Researcher: A tryptophan sits in a loop at this binding site, between a helical stretch and a strand that both carry glutamate. The target is a cupin domain-containing protein from Marinomonas, with this sequence: MIKIEEPTVLQLEEVKAWEIWEKEPITYSHYYDKNESFYFLQGVAEIELKDGDTYTVKAGDFVTISAGSQTTWVIKETVRKHFLFF

The starting design is a 94-residue minibinder: NESEERFERAYRLIRNKLRIVVRVLRIARREGLNLREIWRRFVRILRSQIRRREGRIVPSDAQRRRVTRLFVRAARRAGVPVRDGYIFAYDLFS

The predicted pose of the binder on its target:
Amino acid sequence: MIKIEEPTVLQLEEVKAWEIWEKEPITYSHYYDKNESFYFLQGVAEIELKDGDTYTVKAGDFVTISAGSQTTWVIKETVRKHFLFF
Amino acid sequence: NESEERFERAYRLIRNKLRIVVRVLRIARREGLNLREIWRRFVRILRSQIRRREGRIVPSDAQRRRVTRLFVRAARRAGVPVRDGYIFAYDLFS
């Protein structure tokens, strides 16, 4: 399960306490053994789920991916994001 | 000594993150959200960050009081119950 939303005012402040991750364009697979929430500061990625559904994430999006998800990330433009696994 | 240096680095990290938590708590208070859940989430993040950077810290009584003062001041600045500042300062190193 993946949820893409515009962040609330609260979420925008909360993410400032999270770690930062940056990655240049690449394609990789990732299995989620924990939930991840993240906020894109910069970049564009496509996230494909095991069932074939594909989601585009861009700067300004707040995203939550549930534990148990098998994903393939296609980073199209260098990503900079706040992230938290939980 | 090395133990004191590790604590001082953790103390600065805590102080810096508490500025963020004041802003979050102010928003959560105005929106009627669960303030203790906000505190709990931040303590979890702080604990994880401290452990990763400095390992396990067992603070002295004086060091615990210094951290408690930071949390209580953050609670006051946010306009939220100072009792929770005491609770979550204790929780951080539990």
């Amino acid at each position: 399960m993946i949820k893409i939303e515009e962040p609330t005012v609260l979420q925008l402040e909360e993410v400032k306490a999270w770690e930062i991750w940056e990655k240049e364009p690449i394609t990789y697979s990732h299995y989620y053994d924990k939930n991840e929430s993240f906020y894109f500061l910069q970049g564009v990625a496509e996230i494909e789920l095991k069932d074939g559904d594909t989601y585009t994430v861009k700067a300004g999006d707040f995203v939550t991916i549930s534990a148990g998800s098998q994903t393939t990330w296609v980073i199209k433009e260098t990503v900079r994001k706040h992230f938290l696994f939980f | 000594n090395e133990s004191e240096e590790r604590f001082e680095r953790a103390y600065r990290l805590i102080r810096n993150k508490l500025r963020i938590v004041v802003r979050v708590l102010r928003i959560a208070r105005r929106e009627g959200l669960n303030l203790r859940e906000i505190w709990r989430r931040f303590v979890r993040i702080l604990r994880s960050q401290i452990r990763r950077r400095e390992g396990r810290i067992v603070p002295s009584d004086a060091q615990r009081r210094r951290v408690t003062r930071l949390f209580v001041r953050a609670a006051r600045r946010a306009g939220v119950p100072v009792r929770d500042g005491y609770i979550f300062a204790y929780d951080l190193f539990s």

How should I read the comparisons?

Modeller: Every structure and every shift in binding is a computed prediction, with no measurement to confirm it. Each design is compared with the baseline, meaning the best design so far.

Researcher: What does D91E do in the binder's fourth helix?

Modeller: It is predicted to be tolerated, with no real change, so the baseline stays. Neither aspartate nor the longer glutamate makes lasting contact with the target, which probably explains the indifference.

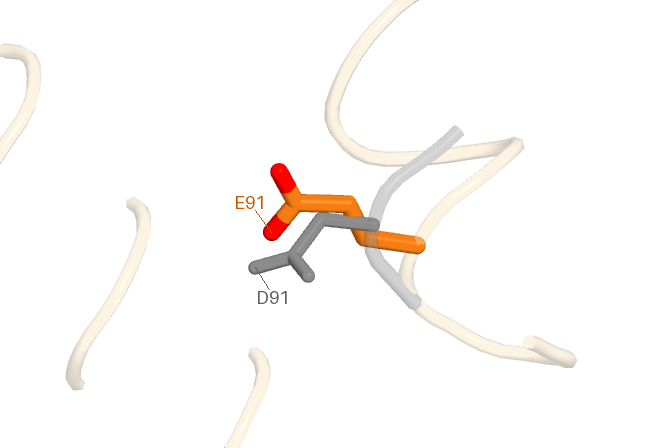
Close-up of D91E, with the old side chain gray and the new one orange; target residues, blue in close-ups, are too distant to appear here. These views use one predicted model apiece and draw its polar contacts as dashes; only those that persist from model to model count as bonds in the text.

Researcher: And V24Y in helix 1 together with R52K in helix 2?

Modeller: Computed binding goes down sharply. In the baseline, V24 nestles against target L10, E13 and E14, while R52 forms a salt bridge with target E19. The variant cannot be placed reliably. Tyrosine may be too large for the valine's space, but the two mutations' effects cannot be separated.

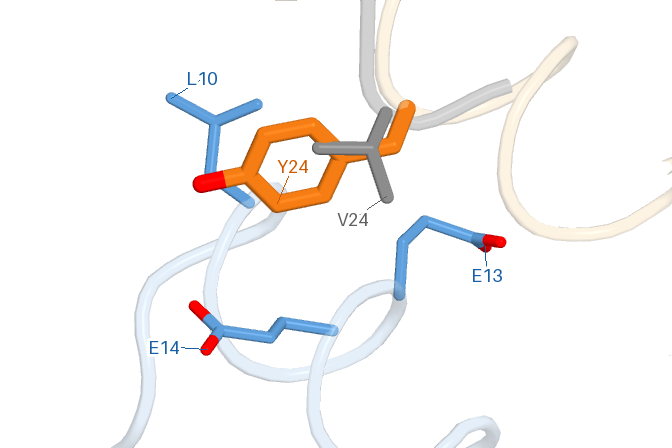
V24Y beside target L10, E13 and E14.

Researcher: How does I20Q fare in helix 1?

Modeller: It is predicted to be very damaging. I20 lies against target K16 and A17, and with glutamine no dependable binding arrangement emerges. An alanine methyl and a lysine's hydrocarbon stem plausibly suit a nonpolar partner better than an amide.

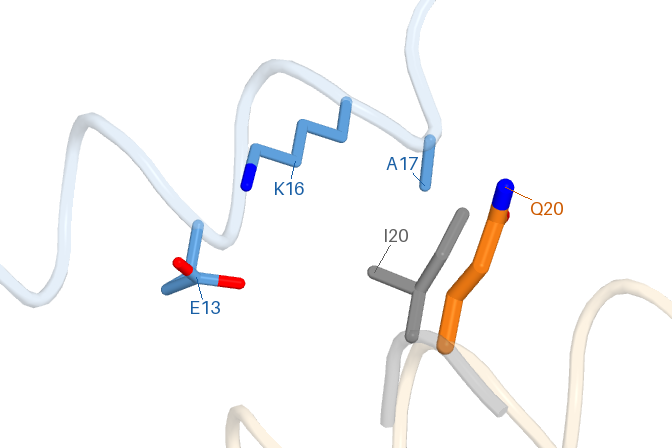
I20Q with target E13, K16 and A17.

Researcher: What about I45F, in helix 2?

Modeller: Computed binding falls a long way. I45 makes a hydrophobic contact with target L84, and the variant's position on the target is uncertain. Phenylalanine is also hydrophobic, so the likely difficulty is the size or shape of its ring.

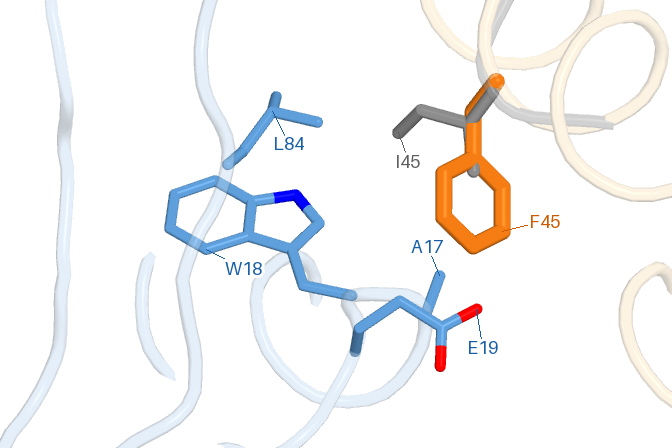
I45F laid onto the baseline pose, with target A17, W18, E19 and L84.

Researcher: Suppose K17V in helix 1 is combined with F42V in helix 2.

Modeller: That pair is predicted to be severely damaging. Both original residues touch target A17, and binder K17 also hydrogen-bonds to its backbone. Valine is shorter and its side chain cannot donate that bond, so A17 may be left uncovered. The variant gives no trustworthy complex, and neither mutation can be blamed alone.

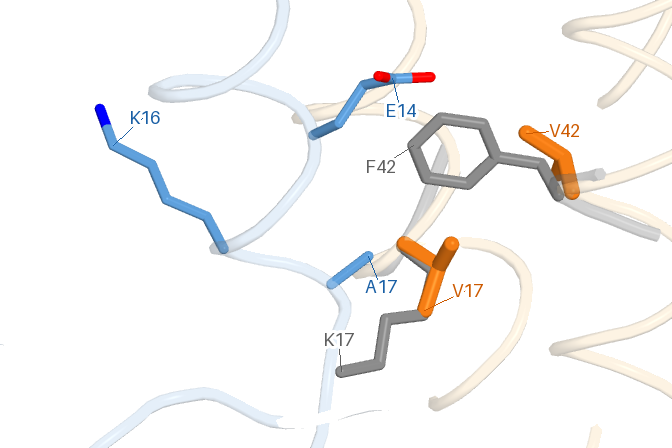
K17V and F42V overlaid on the baseline pose, near target E14, K16 and A17.

Researcher: What happens with R41M in helix 2?

Modeller: There is a large drop in computed binding. R41 forms a salt bridge with target E14. Methionine is long and flexible too, but uncharged, and the design no longer docks convincingly. That suggests the charge pairing matters here.

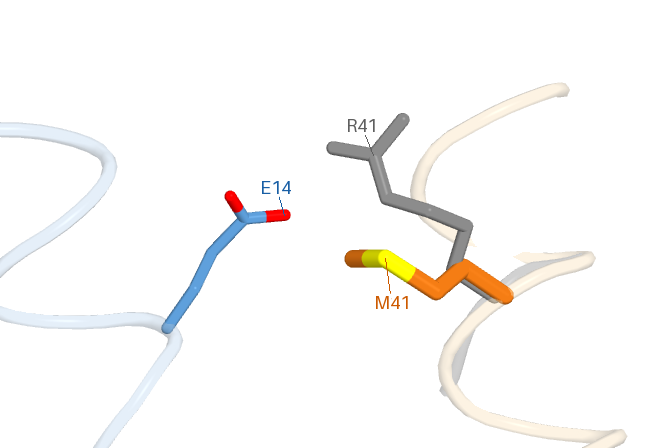
R41M on the baseline pose, facing target E14.

Researcher: And L33W, in a binder loop?

Modeller: It is predicted to be strongly damaging. L33 only grazes target L10, and the tryptophan variant has no reliable placement. Such a light contact does not explain so large a loss, though the bulky ring might disturb the loop or crowd the interface's edge.

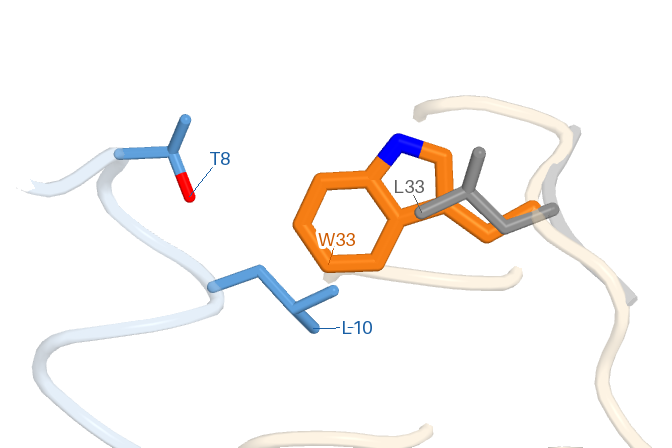
L33W superimposed on the baseline pose, with target T8 and L10.

Researcher: What comes of R23Q plus I27L, both in helix 1?

Modeller: Computed binding goes down steeply. R23 pairs with target E13, although it also lies near the like-charged target K16, and I27 rests against target L10 and E13. Glutamine gives up the charge and leucine moves the side-chain branch. Either could contribute, and the modelled complex is too uncertain to say which.

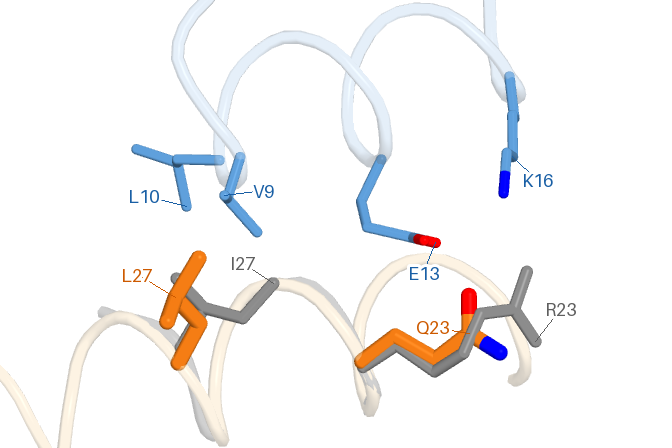
R23Q and I27L laid onto the baseline pose, with target V9, L10, E13 and K16.

Researcher: What about I27W alone?

Modeller: This is also predicted to be highly damaging. Isoleucine's fit against target L10 and E13 gives way to an ill-defined complex. The surface of the target helix may favor a compact, branched side chain over a broad indole ring.

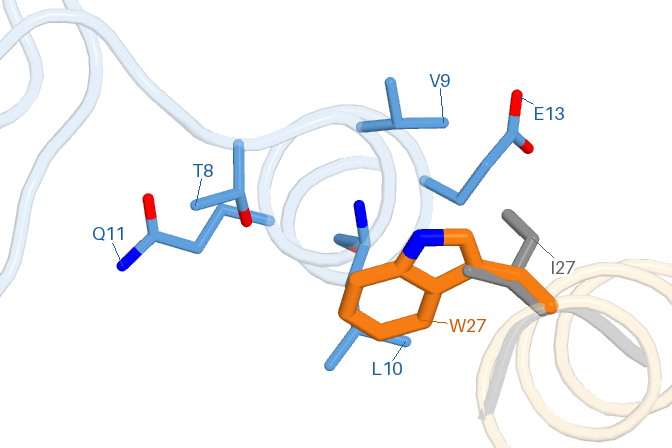
I27W on the baseline pose, among target T8, V9, L10, Q11 and E13.

Researcher: Q49N shortens an amide side chain in helix 2. What follows?

Modeller: Computed binding goes down, so Q49 stays. Like glutamine, asparagine hydrogen-bonds to the backbone of target A17, and it adds a hydrogen bond and packing with target E19. Meanwhile, binder K17 switches its hydrogen bond from the backbone of target A17 to that of K16. The contacts do not clearly explain the loss, though the switch may reflect a less favorable fit.

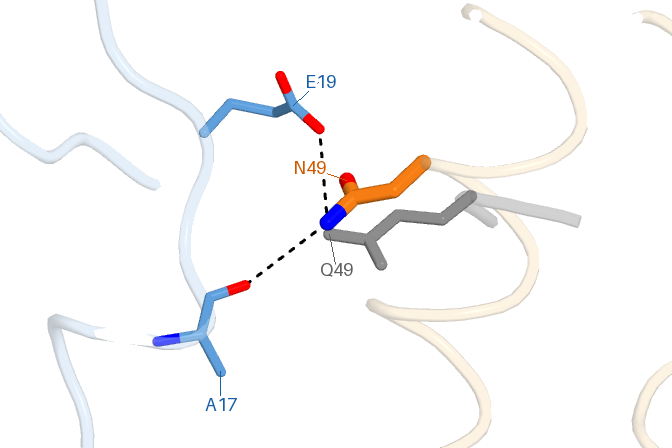
Q49N beside target A17 and E19.

Researcher: R53E reverses a charge in helix 2. How does that compare?

Modeller: It is predicted to be tolerated, about level with the baseline, and is not carried forward. The salt bridge with target E19 becomes a close approach of two negative charges. Binder K17 also loses its packing against target A17, and binder Q49 its hydrogen bond there. These changes look unfavorable, so the contacts leave the result unexplained.

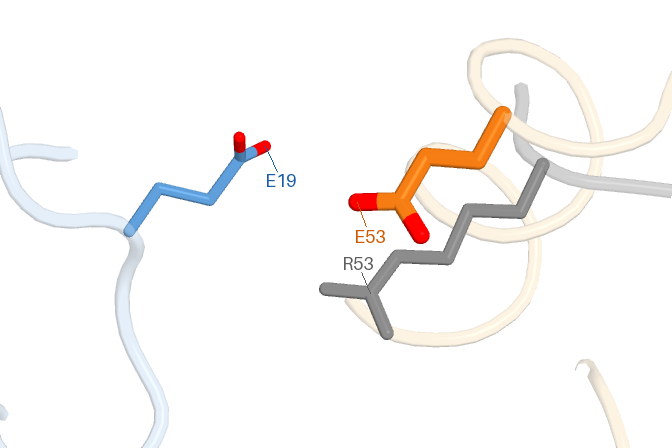
R53E next to target E19.

Researcher: Back at binder position 41, what does R41W do?

Modeller: Computed binding drops heavily. Tryptophan cannot replace the salt bridge to target E14, and no clear binding mode appears. With both a flexible and an aromatic neutral replacement faring badly, positive charge looks like the important feature.

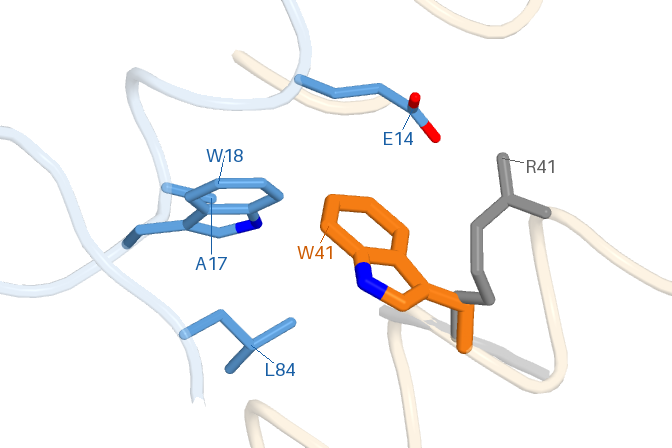
R41W overlaid on the baseline pose, with target E14, A17, W18 and L84.

Researcher: And its neighbor in helix 2, with F42Y?

Modeller: That is predicted to be advantageous, and it becomes the baseline. The ring still lies against target A17 and now meets E14 as well, while the added hydroxyl hydrogen-bonds to target E14 and W18, the loop tryptophan. Tyrosine seems to suit this mixed surface by covering a nonpolar patch and satisfying the polar groups beside it.

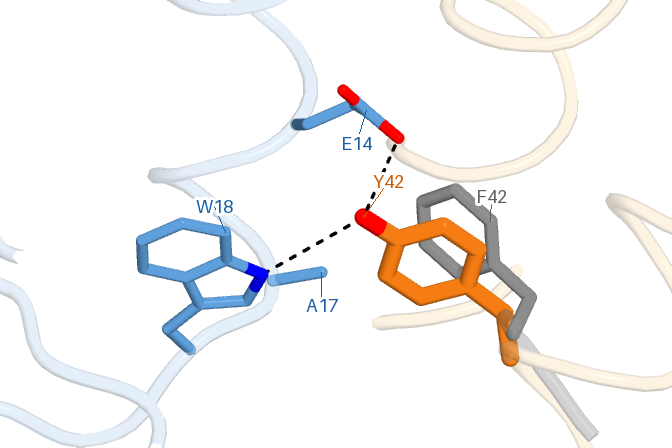
F42Y with target E14, A17 and W18.

Researcher: With Y42 in place, what does K17R do in helix 1?

Modeller: Computed binding goes up, and R17 joins the baseline. Arginine keeps the contact with target A17, although lysine's hydrogen bond to that backbone is absent in this model. Its broad, flat end may cover the surface better, but the contacts offer no clear explanation.

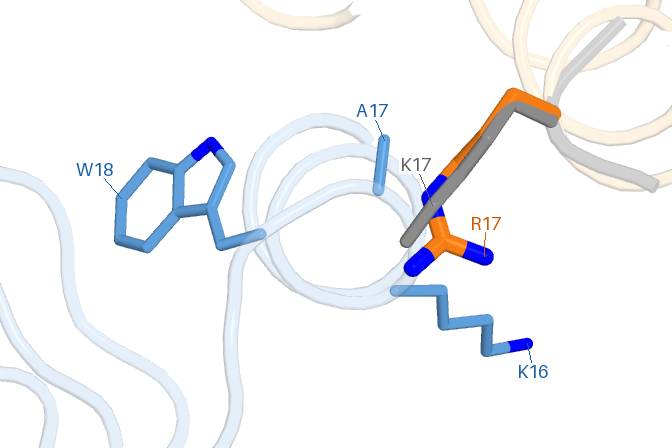
K17R near target K16, A17 and W18.

Researcher: How about E31D, further along helix 1?

Modeller: It is predicted to be damaging, so E31 is retained. Glutamate just brushes target L10, whereas aspartate has no persistent target contact. Since the charge is unchanged, the cost may come from shorter reach or from aspartate's weaker tendency to form a helix.

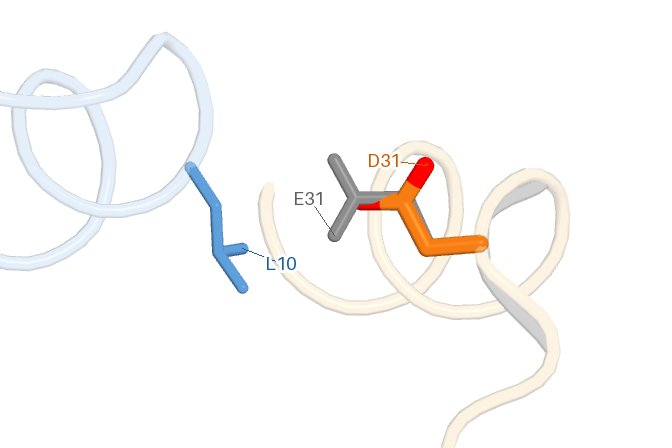
E31D with target L10.

Researcher: What is the result for V24D in the same helix?

Modeller: Computed binding goes far down. In the current baseline, V24 sits against target E13 and E14, so aspartate would bring a negative charge up to two others. The variant has no credible docked structure. Repulsion is a likely cause, and a need for something small and nonpolar would also fit the design containing V24Y.

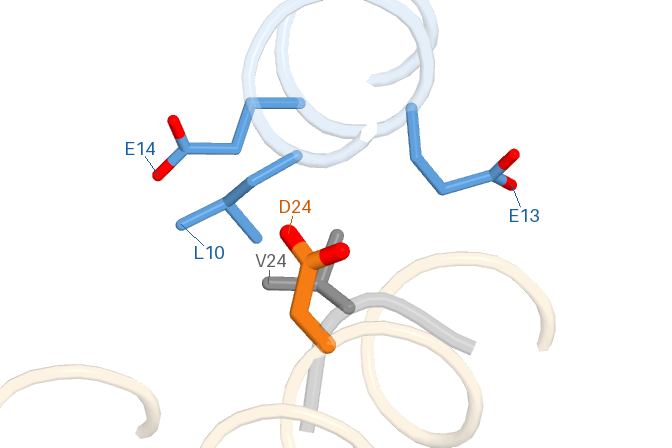
V24D laid onto the baseline pose, with target L10, E13 and E14.

Researcher: And I45E in helix 2?

Modeller: This mutation is predicted to be very damaging. It puts a carboxylate where isoleucine meets target L84, and the binder's placement becomes unreliable. Taken with I45F, it suggests that this spot needs both nonpolar character and moderate size.

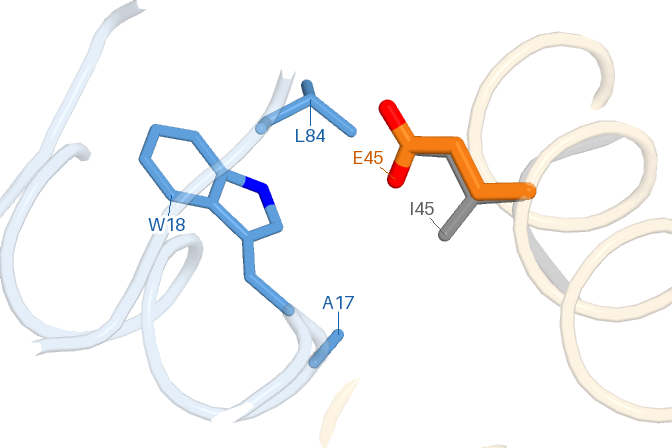
I45E on the baseline pose, near target A17, W18 and L84.

Researcher: What do W39F and R52N do together in helix 2?

Modeller: The pair is predicted to be advantageous, and both enter the baseline. Binder position 39 has no sustained target contact with either ring, and N52 gives up arginine's salt bridge to target E19 without replacing it. That bridge appears dispensable here, but the contacts do not explain the gain, and neither mutation can take the credit alone.

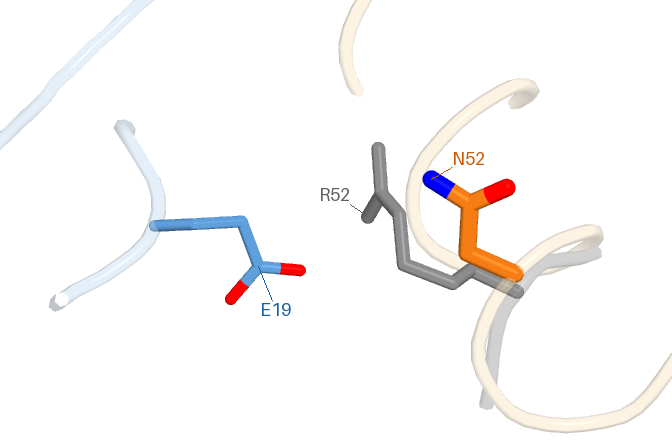
R52N with target E19.

Researcher: On that baseline, what about R17F in helix 1?

Modeller: Computed binding is essentially unchanged, so R17 stays. In this baseline's model, arginine both touches target A17 and hydrogen-bonds to its backbone, while phenylalanine keeps only the packing. As with K17R, a broad side chain over A17 may matter more than the hydrogen bond.

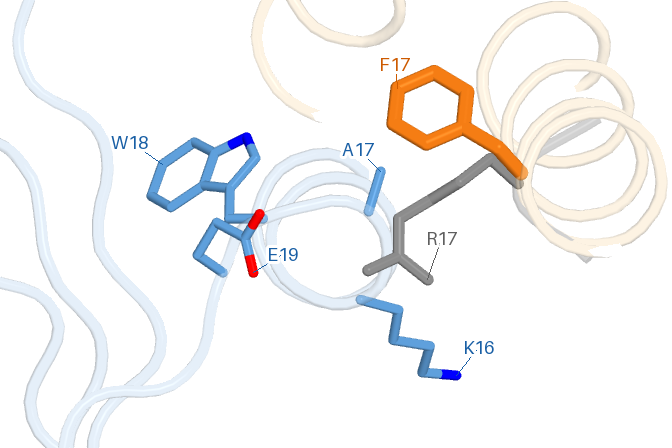
R17F beside target K16, A17, W18 and E19.

Researcher: Which design comes out best overall?

Modeller: The one carrying K17R, W39F, F42Y and R52N. Its predicted binding is far better than the starting design's, and its interface is modelled with confidence. Its sequence is: NESEERFERAYRLIRNRLRIVVRVLRIARREGLNLREIFRRYVRILRSQIRNREGRIVPSDAQRRRVTRLFVRAARRAGVPVRDGYIFAYDLFS

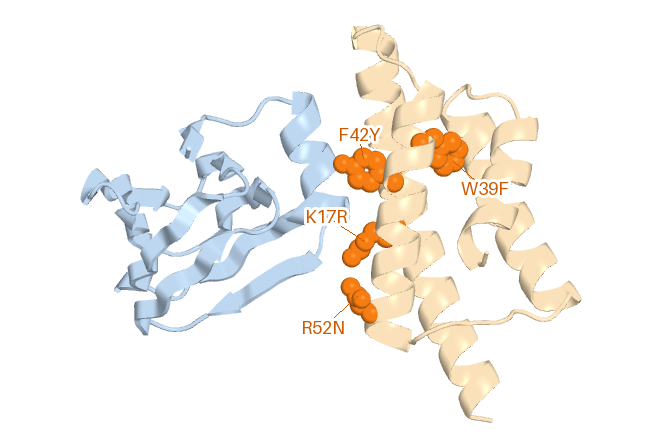
The final complex, with the target pale blue, the binder pale orange and the side chains that differ from the start as orange spheres.

Researcher: So what does this target want from a binder?

Modeller: The predictions favor two helices presenting closely fitted aliphatic side chains: I20 against target K16 and A17, V24 against E13 and E14, I27 against V9, L10 and E13, and I45 against L84. They also favor a positive charge at binder position 41 for target E14, tyrosine at 42 to hydrogen-bond with target E14 and W18, and glutamine over asparagine at 49. At binder position 17, arginine or phenylalanine can cover target A17.

Binder R23 pairs with target E13, though its own contribution is not isolated, and salt bridges to target E19 look less important. The predictions argue against large rings at binder positions 27, 33 and 45, and possibly 24. They also discourage polar or acidic replacements at 20, 24 and 45, shortening E31, and neutralizing R41.